The binder in this study was modelled on a patch of helices and loops belonging to a histidine phosphatase family protein from Actinomycetes. This surface mixes acidic and basic side chains with aromatic and aliphatic ones.

Target sequence: MSTPGETAHPNASGRVVLISHAATPATRCASFPDDEPLERPGDPLVVNLGRFTRFSTGPETRCRQTAAALGWDAAVEEALADLDFGDWRGRALEDVADFSWLTDPSAAPHGGESVRDVVARVGGWLDGLRGTGERVAAVTHPAVVRAAIVHVLTAPAQAFWRIDVAPLSVTRLTNSGQNWTLRETGHTVNR

The starting design was a 64-residue minibinder: MYSLTRSNERALERALRRIEKRAKKNGSLSEKDAKIVKNLMKIFPDSGLGYLLRKLSKYLPNVS

A model of the two together, with the target as the first chain:
């Protein structure tokens, strides 16, 4: 029995476009995020990123404000939430003495998520979109973009720290059957 | 050794600049700040932060 609103094509191709949220004070500061708003929440972003069947956002204020600036009526997707920094949320980097979270993909000294945990969460979300034909545009976080790239490339988790993600960067992923392909990453929506 | 993204390097530099400001004002690193500086020197000895870390090492307390 067909699902309403979905094409009946097995292995229907799909796409995901991830936009890293716009800058916050925490983006430029050495502190762990704690749901800070954007530096300029009211500035519209005029871009053409293609056509989409679904607009999603991470649950954080910074993601929702970025989606609004793009003119998107985006639904919250919990799989696109930032890495959970647990007990360190809002703390300055110099207020913690354990930096294993920068080098060890299994470390979660803060009690939240490790890099491996985020890769698994984001990878599961991407894999759940296979064959649906969905064309998703989503606002999310640098950690999620990094995790998506690691997953799509089947890279070692350590590659997470070798991917730099600027505010408003665009990452395009496509699936034409069983495998995701990284089409592009690194340019920003303002150019 | 470990490498840093440009974003992480800039964030750590800002944190170390705040530590430097405190160390200059107090004449030494606090026990907490000293632990941070020592740990980062161990993990990232050849990073772009090396200059700043070596500068801060001069404020480490002697055997305290």
């Amino acid at each position: 029995m067909s699902t309403p609103g979905e094409t009946a094509h097995p292995n229907a191709s799909g796409r995901v476009v991830l936009i890293s949220h716009a800058a916050t004070p925490a983006t430029r500061c050495a502190s762990f995020p704690d749901d800070e708003p954007l530096e300029r929440p009211g500035d519209p972003l005029v871009v053409n990123l293609g056509r989409f069947t679904r607009f999603s956002t991470g649950p954080e204020t910074r993601c929702r404000q970025t989606a609004a600036a793009l003119g998107w009526d985006a639904a919250v997707e919990e799989a696109l939430a930032d890495l959970d920094f647990g007990d360190w949320r809002g703390r300055a980097l110099e207020d913690v003495a354990d930096f294993s979270w920068l080098t060890d993909p299994s470390a979660a000294p803060h009690g939240g998520e490790s890099v491996r945990d985020v890769v698994a969460r984001v990878g599961g979300w991407l894999d759940g979109l296979r064959g649906t034909g969905e064309r998703v545009a989503a606002v999310t976080h640098p950690a999620v973009v990094r995790a998506a790239i690691v997953h799509v490339l089947t890279a070692p988790a350590q590659a997470f720290w070798r991917i730099d993600v600027a505010p408003l960067s665009v990452t395009r992923l496509t699936n034409s059957g069983q495998n995701w392909t990284l089409r592009e990453t690194g340019h920003t929506v303002n150019r | 050794m470990y490498s840093l993204t440009r974003s992480n390097e800039r964030a750590l530099e800002r944190a170390l600049r705040r530590i430097e400001k405190r160390a200059k004002k107090n004449g030494s690193l606090s026990e907490k700040d000293a632990k941070i500086v020592k740990n980062l020197m161990k993990i990232f000895p050849d990073s772009g932060l090396g200059y700043l870390l070596r500068k801060l090492s001069k404020y480490l307390p002697n055997v305290s």

Nothing was measured experimentally: all structures and effects on binding are computed predictions. A script chose each set of changes and applied it to the best design so far, called the incumbent.

## Design 1

T5L+L12M scored below the starting design. It removed a hydroxyl from the binder's N-terminal loop and put a more flexible side chain in helix 1. Neither design could be placed reliably on the target, so contacts could not explain the result.

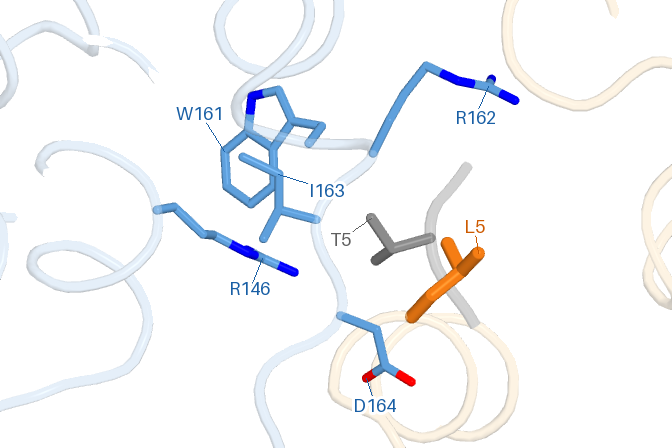
T5L near target Trp161, Arg162 and Asp164, with the old side chain gray, the new one orange and target residues blue. Only one of the repeated predictions is pictured each time, with dashes for its possible hydrogen bonds; a bond that most other predictions lack is treated as absent in the text.

## Design 2

S7R+N39Q was predicted to improve binding and became the incumbent. A definite binding position emerged: in helix 1, Arg7 formed a salt bridge with target Asp164 and lay against Ala166, while in helix 2, Gln39 hydrogen-bonded to the target backbone at Ala97 and Phe99. The longer side chains may have supplied useful reach, although neither was tested alone.

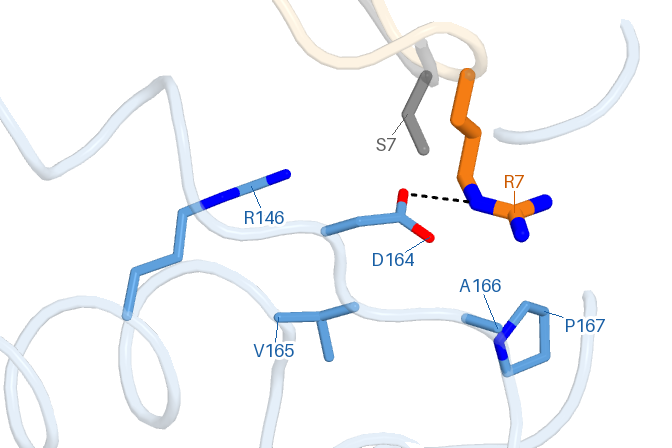
S7R beside target Asp164, Val165 and Ala166.

## Design 3

R7N+A15L+L40E was far inferior by the score. In the incumbent, binder Arg7, Ala15 and Leu40 had met target Asp164, Glu94 and Phe99 respectively; the variant had no dependable placement. Losing a positive charge, enlarging a small side chain and bringing a carboxylate to an aromatic ring could each have contributed.

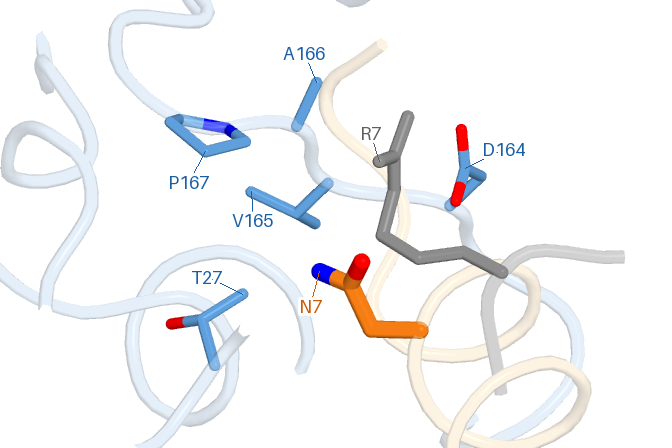
R7N, laid onto the earlier design's pose, near target Asp164 and Ala166.

## Design 4

A15Y was predicted to impair binding. Ala15 in helix 1 had rested against target Glu94, and with tyrosine the binder's position became uncertain. There was probably too little room for a ring where a methyl group had fitted.

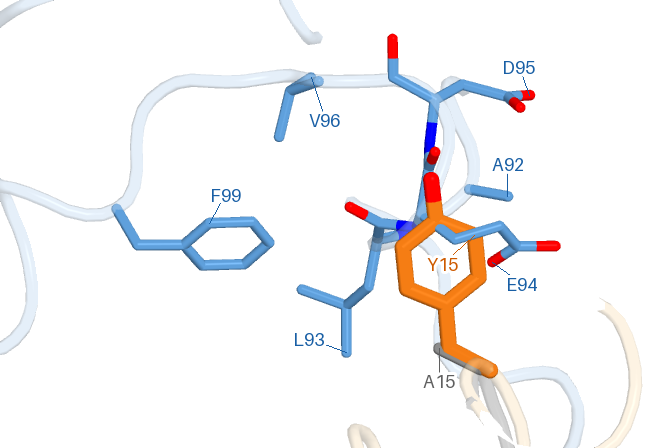
A15Y, overlaid on the earlier design's pose, near target Leu93, Glu94 and Phe99.

## Design 5

D33H+Q39M+F44Y scored below the incumbent. Binder His33 gained a hydrogen bond to the backbone of target Glu94, and Tyr44 kept phenylalanine's contact with target Leu102. Met39 lay against target Phe99 but could not make glutamine's hydrogen bonds, and binder Ile36 lost target Ala97. These losses may have outweighed the gain.

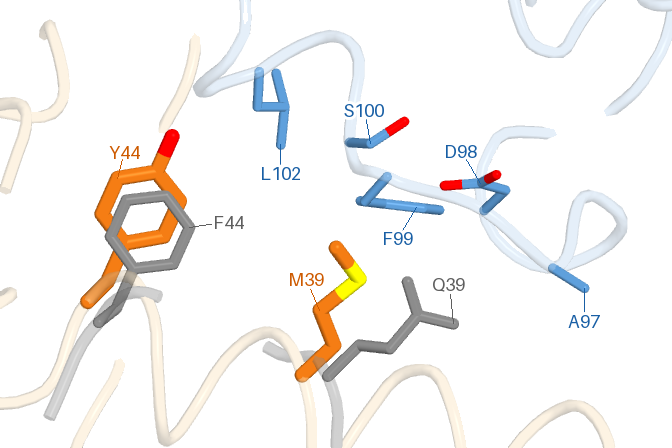
Q39M+F44Y near target Ala97, Phe99 and Leu102.

## Design 6

With L40Y, the design was inferior by the score. Leu40 in helix 2 had packed against target Phe99, whereas the tyrosine variant could not be placed with confidence. Aromatic rings often pair well, but this site seemed to suit the smaller, aliphatic leucine.

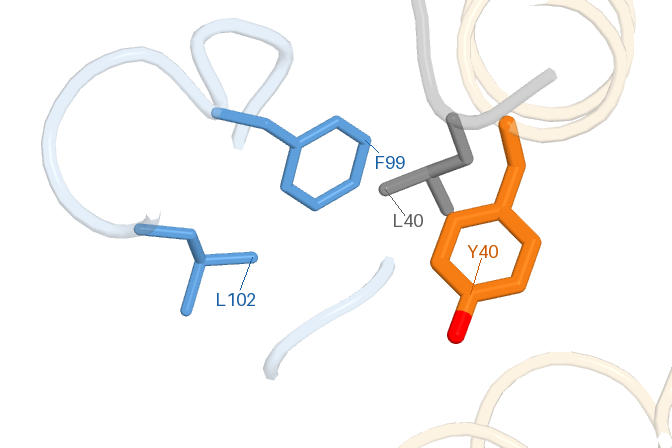
L40Y beside target Phe99 and Leu102.

## Design 7

T5S scored far above the incumbent and replaced it. Like threonine, Ser5 in the binder's loop lay along target Arg162, Ile163 and Asp164, but it added a hydrogen bond to Asp164 and a backbone-to-backbone bond with Trp161. Binder Arg7 traded its Asp164 salt bridge for packing and a backbone hydrogen bond, and Asn8 gained a bond to target Arg146. Removing one methyl group probably let this whole segment settle closer.

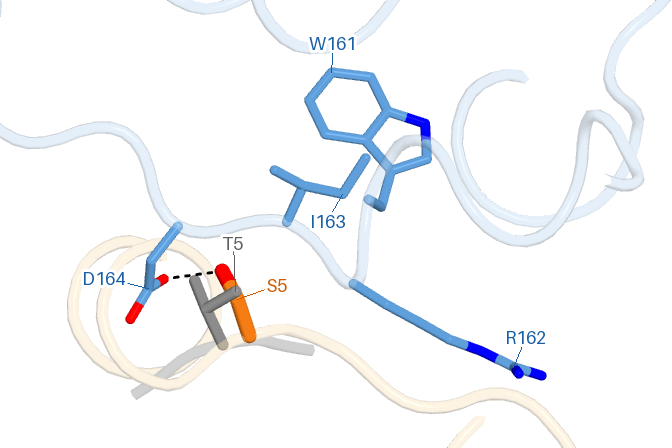
T5S alongside target Trp161, Arg162, Ile163 and Asp164.

## Design 8

N8V+R14I+Y51P was superior by the score and was carried forward. In helix 1, Val8 exchanged hydrogen bonds with target Arg146 and the Trp161 backbone for packing against Trp161. Ile14 likewise gave up bonds to the target backbone at Thr27 and Arg28 to rest on Ala30. Position 51 in helix 3 made no lasting contact in either form.

The binder's Arg7 salt bridge also returned, and Leu12 and Lys35 reached target Leu102 and Ala97 respectively. Nonpolar packing may have been worth more here than hydrogen bonds that compete with water, but no single change could be credited.

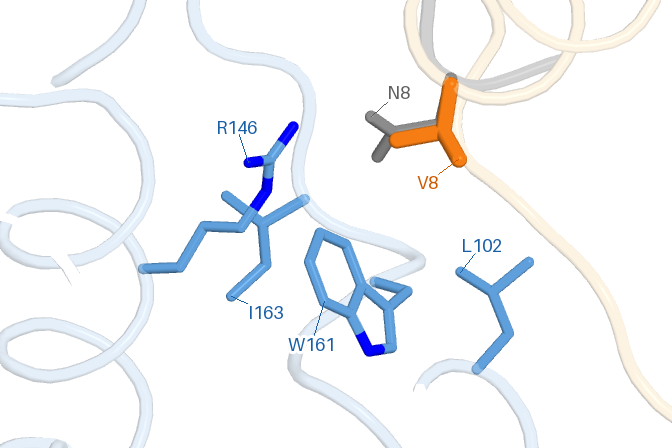
N8V near target Leu102, Arg146 and Trp161.

## Design 9

L12A+I19H+L40A was predicted to impair binding severely. Binder position 12 left target Leu93 and Leu102 for Phe99, while His19 and Ala40 kept their target partners, Glu94 and Phe99. Some contacts appeared elsewhere, but binder Arg7 lost its salt bridge and Arg18 its bond to the target's Ala30 backbone. Trimming both leucines probably left the hydrophobic patch poorly filled.

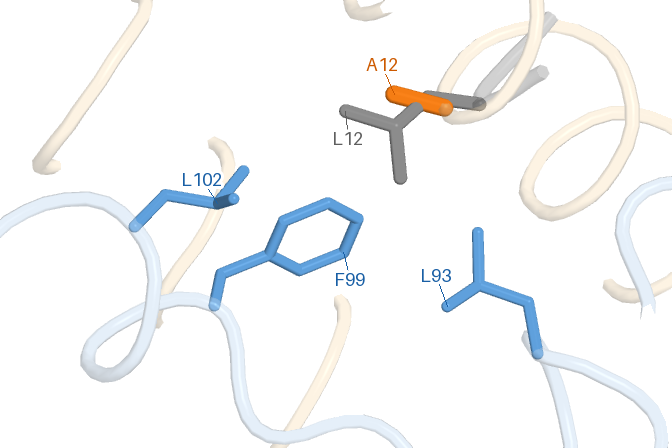
L12A facing target Leu93, Phe99 and Leu102.

## Design 10

L4M+R6V+A15R scored far below the incumbent, and no reliable binding position remained. Binder Leu4 and Arg6 had only grazed the target, whereas Ala15 had sat against target Glu94. Crowding by arginine would agree with A15Y, though this design did not isolate it.

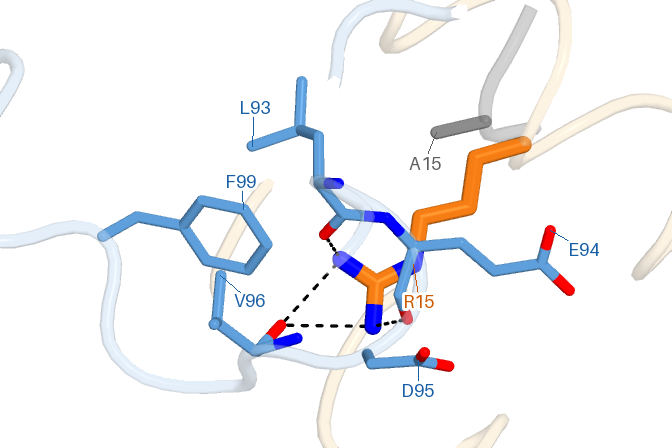
A15R near target Leu93, Glu94 and Asp95.

## Design 11

R6K scored about level with the incumbent and was not kept. Both side chains only brushed target Asp164 from helix 1, so exchanging one positive group for another presumably disturbed little.

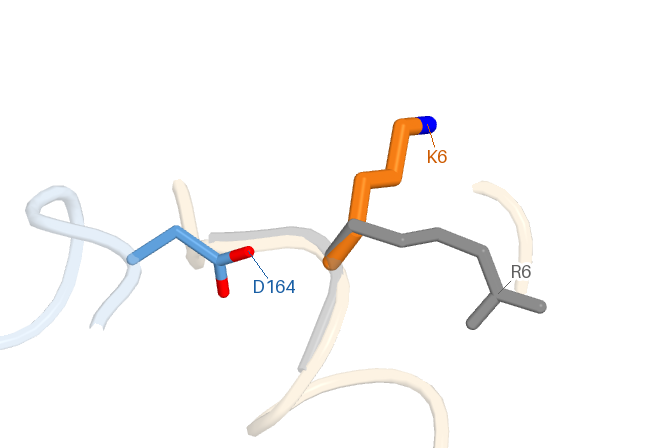
R6K beside target Asp164.

## Design 12

By the score, Y2R+L12K+I43A was inferior. Binder Tyr2 and Ile43 had both leaned on target Thr103; Arg2 made no steady contact and Ala43 hardly reached it. Lys12 lost leucine's contact with target Leu93 and only skimmed Leu102. Each change weakened packing, and a charge may have been ill suited to those target leucines.

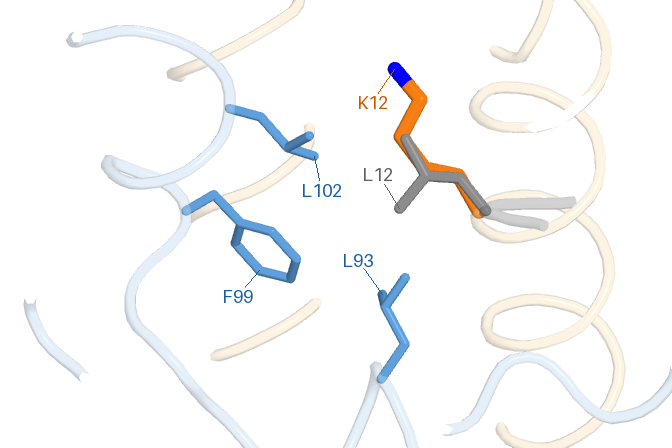
L12K facing target Leu93, Phe99 and Leu102.

## Design 13

I19V+I36V+S64N was predicted to improve binding and became the incumbent. The smaller valines kept the isoleucines' target partners: Glu94 for Val19 in helix 1, and Glu94, Ala97 and Phe99 for Val36 in helix 2. The binder's last residue still made no steady contact, and Arg7 lost its salt bridge. The contacts did not explain the gain.

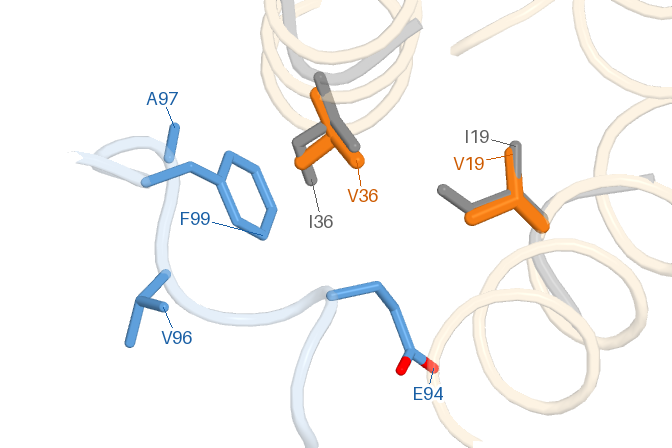
I19V+I36V near target Glu94, Ala97 and Phe99.

## Design 14

V36E scored below the incumbent. Glu36 retained target Phe99 but lost Glu94 and Ala97, and binder Gln39 lost its bond to the Phe99 backbone. The new carboxylate was probably repelled by target Glu94 and costly to bury.

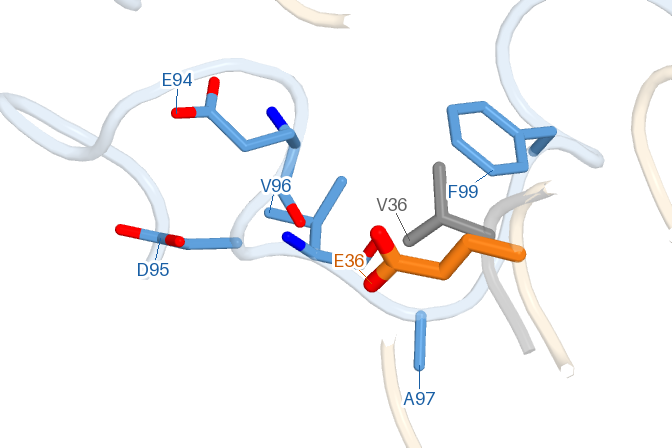
V36E near target Glu94, Ala97 and Phe99.

## Design 15

R7A+R18P was far inferior by the score. Ala7 kept the backbone bond to target Asp164 but lost arginine's packing. Binder Arg18 had bonded to the target backbone at Cys29 and Ala30 and formed a salt bridge with Glu94, which proline scarcely touched. Binder Ala15 and Arg22 also lost Glu94, suggesting that proline, which lacks a backbone NH, distorted helix 1.

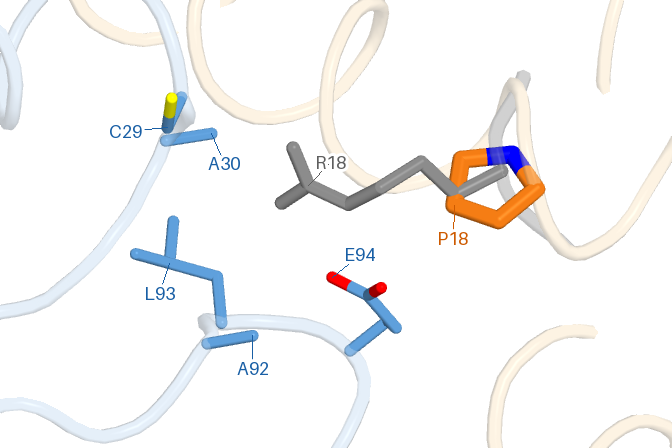
R18P near target Cys29, Ala30 and Glu94.

## Design 16

I43K left predicted binding essentially unchanged, and the incumbent stayed. Lys43 in helix 2 preserved the packing against target Thr103, added a hydrogen bond to it and reached Phe99. Lysine's hydrocarbon stem may have stood in for isoleucine, with the cost of shedding water offsetting the additions.

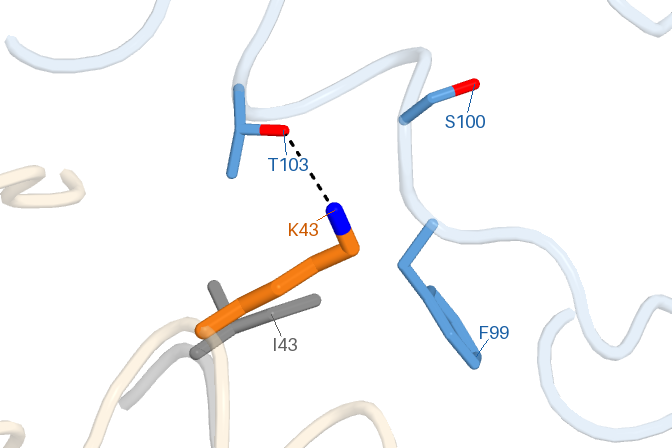
I43K beside target Phe99, Ser100 and Thr103.

## Design 17

A11Q+V19I scored on a par with the incumbent and was not adopted. Binder Ala11 had made only glancing contact, whereas Gln11 lay against target Ala30 and hydrogen-bonded to the backbone there and at Thr27. Ile19 met target Glu94 as valine had. Again, extra hydrogen bonds brought no evident advantage.

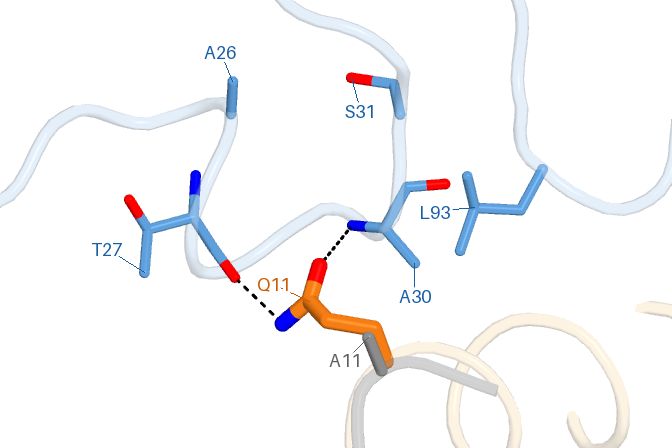
A11Q near target Thr27, Ala30 and Leu93.

## The final design

The best overall was design 13, which scored far above the start and had a confidently predicted interface. It carried T5S+S7R+N8V+R14I+I19V+I36V+N39Q+Y51P+S64N.

Final sequence: MYSLSRRVERALEIALRRVEKRAKKNGSLSEKDAKVVKQLMKIFPDSGLGPLLRKLSKYLPNVN

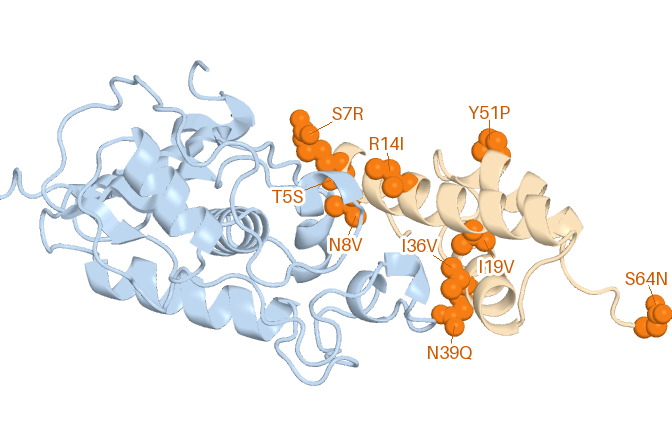
The final complex, with the target pale blue, the binder pale orange and side chains that differ from the start as orange spheres.

## What the predictions favor

Along target Trp161 to Ala166, the predictions favor a close approach by the binder's backbone. Serine at binder position 5 gave the clearest isolated gain. Arg7 supplied packing and a backbone bond, while its salt bridge appeared dispensable.

Across target Ala97 to Thr103, they favor moderate hydrophobic side chains at binder positions 12, 36 and 40, with Gln39 bonding to the target backbone; position 43 accepted isoleucine or lysine. Around target Glu94, they favor a small Ala15, an aliphatic residue at 19 and the positive Arg18 and Arg22. Nonpolar binder Val8 and Ile14 suited target Trp161 and Ala30, although they were only tested as part of a combination.

The predictions argue against bulk at binder position 15, tyrosine at 40 and a negative charge at 36. With less certainty, because the changes came in groups, they also disfavor shrinking or charging Leu12 and Leu40, and placing proline at 18.